Antibody Fv edits against a pyridoxamine 5'-phosphate oxidase N-terminal domain-containing protein

The target is a pyridoxamine 5'-phosphate oxidase N-terminal domain-containing protein from Micromonosporaceae.

Target sequence: MRTGEQAIGAESDLCHVGHWLAEVQEATFRRARPATEGAYPPENRMSGPQLVAQLTSGRYGVLATSRTDGRPHAVPTGLVLHHRSVWLPVTGGAVRLANVAAHPWASVVMIEGDGPTHALVILEGPAVVDRPDQGVLRTARQEMSWASSWIRLSPEKVFSYAGSALRSA

Starting Fv, with its heavy (HC) and light (LC) chains each numbered sequentially: VH: EVQLVQSGAEVKKPGESLKISCKGSGYDFTEHDIGWVRQMPGKGLEWMGIINPLVSTTRYSPSFQGQVTISADKSISTAYLQWSSLKASDTAMYYCARVDNWWLNFEFWGQGTLVTVSS VL: DIQMTQSPSSLSASVGDRVTITCRASQSISDDVNWYQQKPGKAPKLLIYAASKLQSGVPSRFSGSGSGTDFTLTISSLQPEDFATYYCQQDERTPWTFGQGTKVEVK

All structures and binding changes here come from computation, and none has been checked by experiment.

1. The first design has isoleucine in place of LC Glu92 and glycine in place of LC Trp96, both in CDR-L3. The glutamate forms a salt bridge with target Arg138, and the tryptophan rests against target Arg131. The pair is predicted to impair binding, so the starting Fv remains the running best. No reliable pose emerges. Losing either the charge pair or the aromatic surface could be responsible.

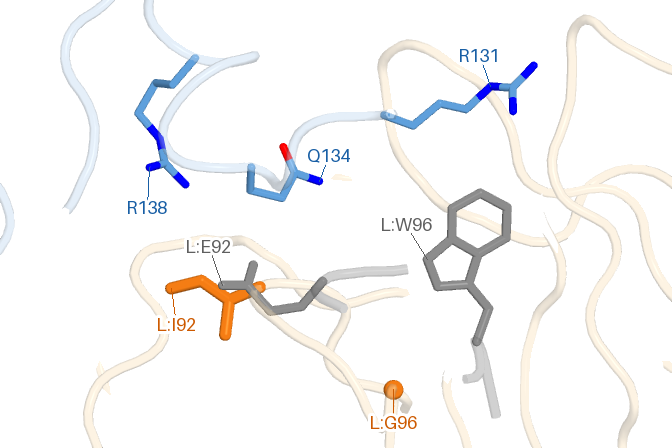
Isoleucine for LC Glu92 and glycine for LC Trp96 near target Arg131, Gln134 and Arg138, with old side chains gray, new ones orange and target residues blue. Dashes in these pictures mark polar contacts in a single prediction; the text goes by what most predictions agree on, which may be fewer bonds.

2. In CDR-L1, isoleucine goes in place of LC Ser30 and tyrosine in place of LC Asp32. The serine only grazes target Arg138, while the aspartate pairs with that arginine and touches target Gln134. Binding is predicted to improve, and both edits enter the running best. LC Ile30 stays peripheral, but LC Tyr32 keeps the Gln134 contact and hydrogen bonds to target Arg138 and Arg141. Elsewhere, CDR-H2 gains contacts with target Val129, Asp133 and Ser149, while HC Trp102 loses some packing and LC Glu92 its salt bridge. The benefit may come from this wider adjustment, and neither edit can be credited alone.

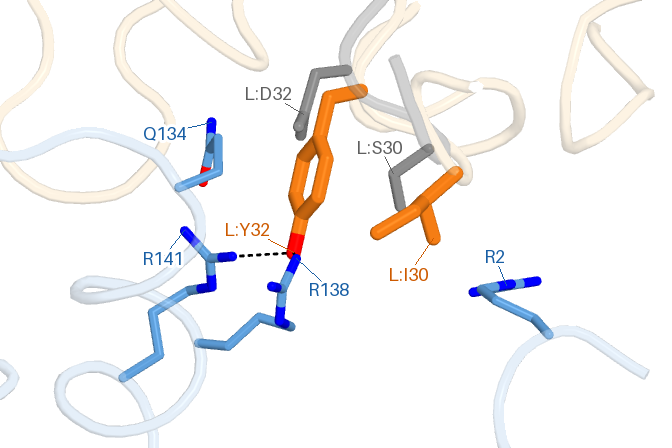
Isoleucine for LC Ser30 and tyrosine for LC Asp32, with target Gln134, Arg138 and Arg141.

3. Next is leucine in place of HC Asp33, a CDR-H1 residue salt-bridged to target Arg131. This is predicted to impair binding severely, and the aspartate stays. The complex cannot be modelled with confidence, but leucine would likely leave the arginine at the interface without its countercharge.

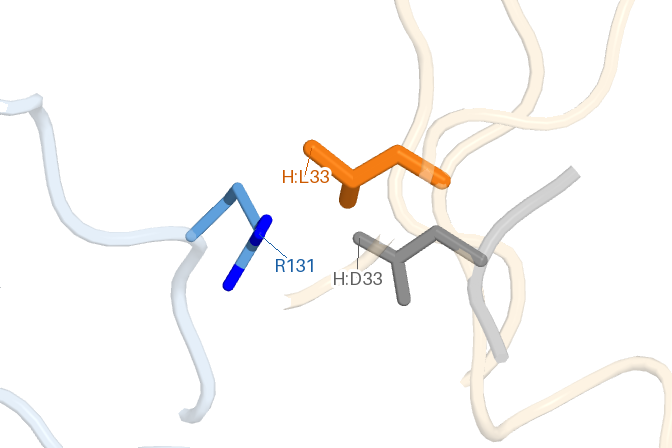
Leucine for HC Asp33, beside target Arg131.

4. CDR-H3 receives phenylalanine in place of HC Asn101 and glutamate in place of HC Trp103. The asparagine touches target Ser148; the tryptophan lies against target Arg141 and makes a backbone hydrogen bond to target Gln134. Together the edits are predicted to impair binding greatly, and both are dropped. There is no dependable structure to inspect. The phenyl ring may crowd its site, or glutamate may fail to replace the indole's packing, despite a charge that complements arginine.

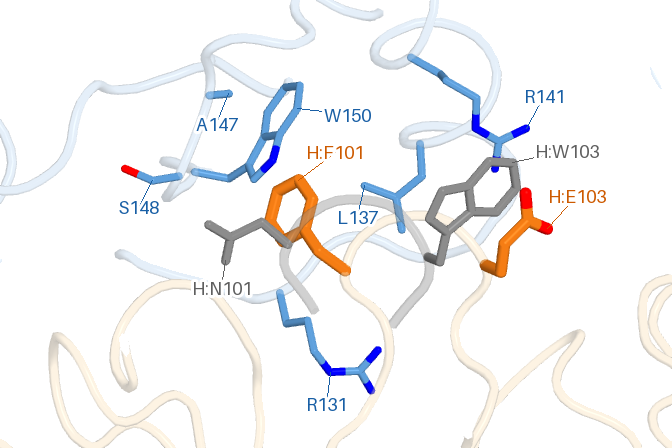
Phenylalanine for HC Asn101 and glutamate for HC Trp103, near target Leu137, Arg141 and Ser148.

5. This design puts phenylalanine in place of HC Leu54 in CDR-H2, which in the running best contacts target Leu97 on a helix. The edit is predicted to improve binding substantially and is carried forward. HC Phe54 touches both Leu97 and Gly93 of the target. Glycine leaves its backbone exposed, and a flat ring plausibly covers that surface better than a branched side chain.

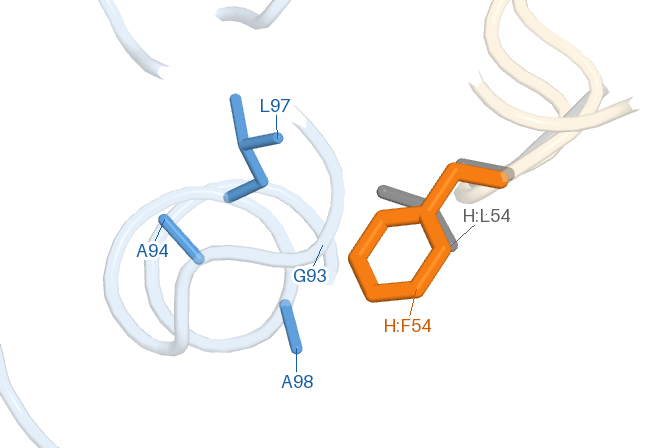
Phenylalanine for HC Leu54, with target Gly93, Ala94, Leu97 and Ala98.

6. Phenylalanine in place of HC Val55 comes with histidine in place of LC Glu92. The valine sits among target Leu97, Ala101 and Val129, and the glutamate now shares a backbone-to-backbone hydrogen bond with target Gln134. Predicted binding is sharply impaired, so neither edit is kept. No trustworthy pose results. Overfilling the valine's small hydrophobic niche is a reasonable guess, though removing an acid near target Arg138 may also matter.

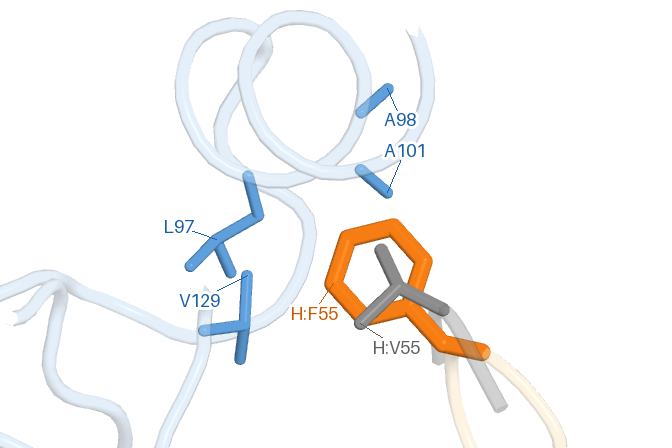
Phenylalanine for HC Val55, with target Leu97, Ala101 and Val129.

7. Here leucine goes in place of HC Asn52 and methionine in place of HC Asn101. The former asparagine touches target Val129 and hydrogen bonds to target Ser149, and the latter contacts target Ser148. The combination is predicted to impair binding heavily, leaving the running best unchanged. The new contacts are uncertain, but these target serines may favor compact polar neighbors over hydrophobic ones.

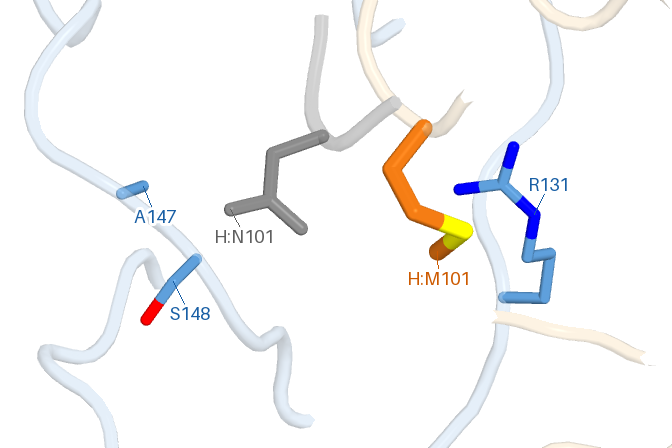
Methionine for HC Asn101, near target Arg131, Ala147 and Ser148.

8. The single edit is leucine in place of LC Asp91, which hydrogen bonds to target Gln134 at the start of a helix. It is predicted to impair binding strongly and is discarded. With no confident model, the likely explanation is that leucine puts nonpolar bulk against a polar amide.

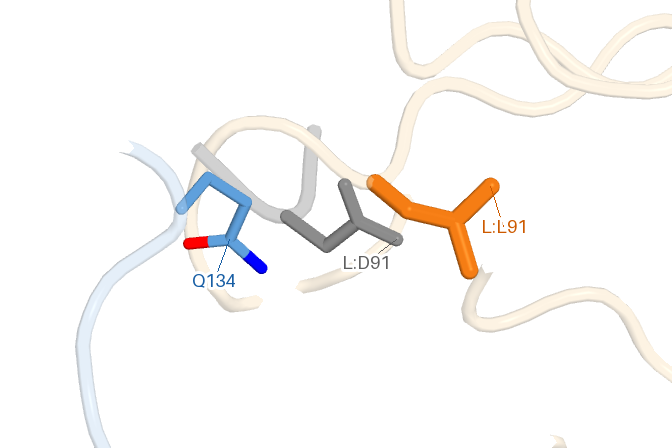
Leucine for LC Asp91, beside target Gln134.

9. Serine in place of LC Tyr32 is paired with glycine in place of LC Asp91. At this stage the tyrosine leans on target Gln134 and the aspartate hydrogen bonds to it. The prediction is improved binding, making this the running best. LC Ser32 hydrogen bonds to target Arg138, and LC Gly91 hardly reaches Gln134. HC Trp102 gains a backbone hydrogen bond to target Gln134 and packing against target Met144 and Trp150. Smaller LC side chains may let CDR-H3 settle more closely. The aspartate's hydrogen bond appears dispensable here, which suggests that leucine's problem in design 8 includes its bulk.

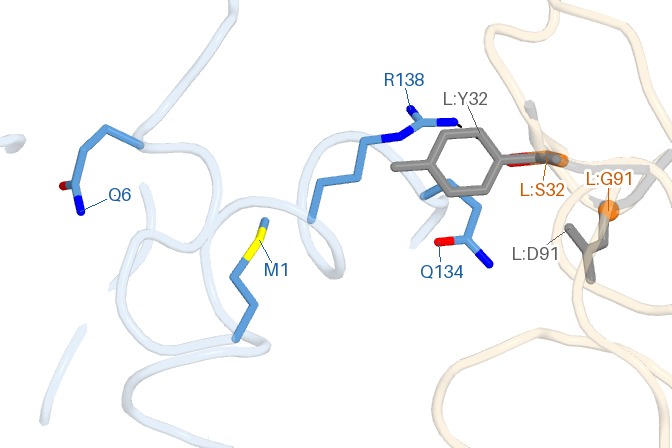
Serine for LC Tyr32 and glycine for LC Asp91, with target Gln134 and Arg138.

10. Tyrosine is tried in place of HC Asn52, which now only brushes target Val129 and Ser149. It is predicted to impair binding markedly, so asparagine stays. Yet the tyrosine packs against both residues and hydrogen bonds to Ser149. HC Arg59 also gains a salt bridge to target Asp133, while HC Asn101 loses contact with target Ser148. These contacts do not readily explain so large a penalty.

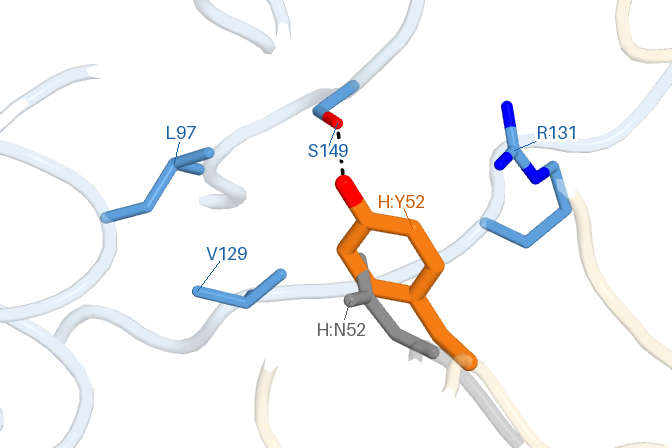
Tyrosine for HC Asn52, with target Leu97, Val129, Arg131 and Ser149.

11. This design has tryptophan in place of HC Phe54 and threonine in place of LC Ser32. The phenylalanine covers target Gly93 and Leu97, and the serine hydrogen bonds to target Arg138. The edits are predicted to impair binding by a wide margin and are left behind. Both new residues keep those contacts, with tryptophan adding a hydrogen bond to the backbone of target Ala94 and threonine touching target Gln134. However, HC Trp102 loses its contact with target Trp150. Extra bulk at either site may disturb the seating of CDR-H3.

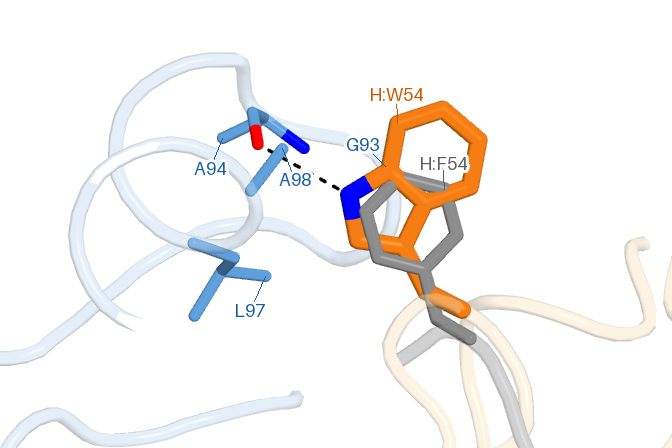
Tryptophan for HC Phe54, with target Gly93, Ala94 and Leu97.

12. Tryptophan goes in place of HC Asn101, the neighbor of target Ser148. Binding is predicted to be severely impaired, and the running best stands. No convincing pose is found. This edit isolates the position, and together with the phenylalanine and methionine designs it suggests little tolerance for large hydrophobic groups here.

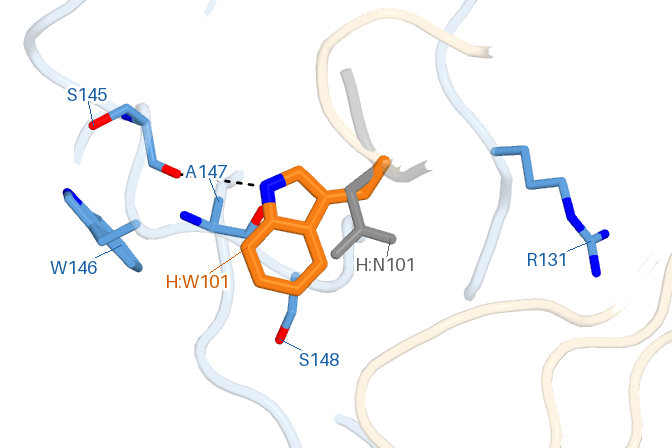
Tryptophan for HC Asn101, near target Arg131, Ser145, Ala147 and Ser148.

13. In CDR-H1, tyrosine goes in place of HC Glu31, which currently hydrogen bonds to target Ser148. Predicted binding is essentially unchanged, and the edit is not adopted. The ring contacts target Thr91, Gly92 and Ser148, and the tyrosine hydrogen bonds to the Gly92 backbone. These gains may simply balance the lost interaction.

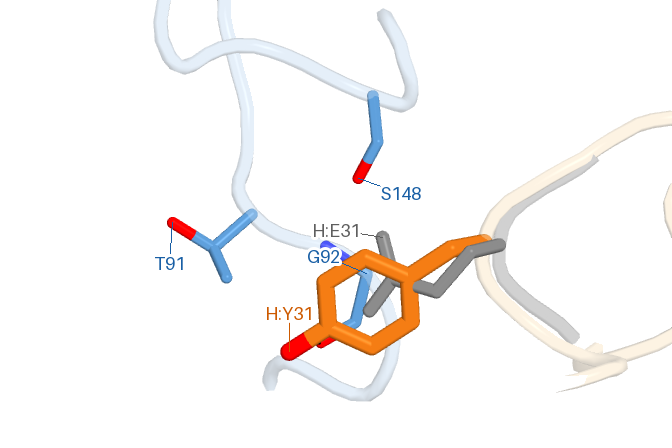
Tyrosine for HC Glu31, with target Thr91, Gly92 and Ser148.

14. Glutamate in place of HC Asp33 accompanies serine in place of HC Trp102. The aspartate pairs with target Arg131. The tryptophan nestles among target Leu137, Ala140, Arg141, Met144, Ser145, Ala147 and Trp150, with backbone hydrogen bonds to Gln134 and Arg141. This pair is predicted to impair binding and is not retained. HC Glu33 preserves the salt bridge and HC Asn101 gains a hydrogen bond to target Arg131, but HC Ser102 keeps only the backbone bond to Arg141. Lost indole packing is the likelier cause, although the edits are not tested separately.

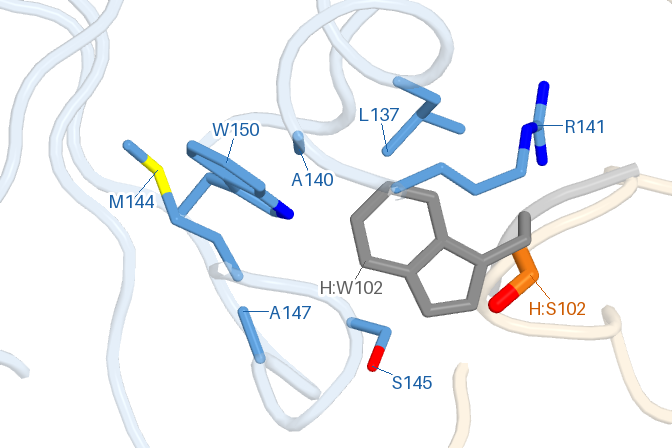
Serine for HC Trp102, with target Leu137, Arg141, Met144 and Trp150.

The best overall is design 9, which is predicted to improve binding greatly over the start. It carries HC Phe54 with LC Ile30, Ser32 and Gly91.

Final sequence: VH: EVQLVQSGAEVKKPGESLKISCKGSGYDFTEHDIGWVRQMPGKGLEWMGIINPFVSTTRYSPSFQGQVTISADKSISTAYLQWSSLKASDTAMYYCARVDNWWLNFEFWGQGTLVTVSS VL: DIQMTQSPSSLSASVGDRVTITCRASQSIIDSVNWYQQKPGKAPKLLIYAASKLQSGVPSRFSGSGSGTDFTLTISSLQPEDFATYYCQQGERTPWTFGQGTKVEVK

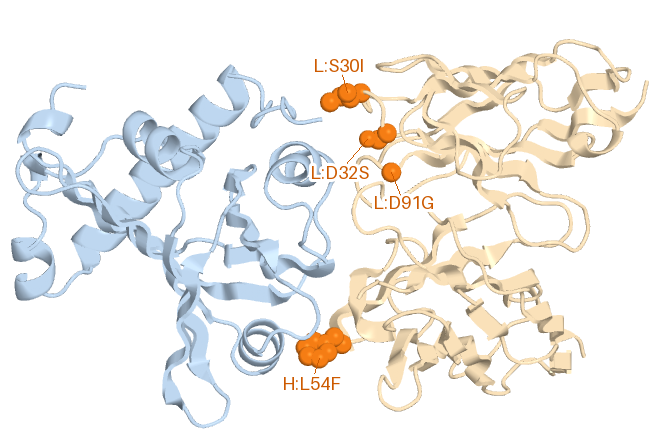
The final complex, with the target pale blue, the binder pale orange and side chains that differ from the start as orange spheres.

For this target, the predictions favor two packing regions. In CDR-H3, HC Trp102, Trp103 and Leu104 supply large hydrophobic side chains along the target helix from Gln134 to Arg141, with Trp102 reaching target Met144 and Trp150. In CDR-H2, they favor phenylalanine at HC 54 over target Gly93 and Leu97, beside a compact valine at HC 55.

Around these, the favored pattern includes an acid at HC 33 for target Arg131, asparagines at HC 52 and 101, and small residues together at LC 32 and 91. In the final model, LC Asp31, Ser32 and Glu92 give target Arg138 acidic and polar partners, and HC Arg59 pairs with target Asp130, though it sits near the like charge of target Arg152.

The predictions argue against leucine at HC 33 or LC 91 and against bulky residues at HC 52 or 101. On the weaker evidence of paired edits, they also discourage enlarging HC Phe54 or Val55 and removing the interface tryptophans. Added contacts alone do not ensure better predicted binding.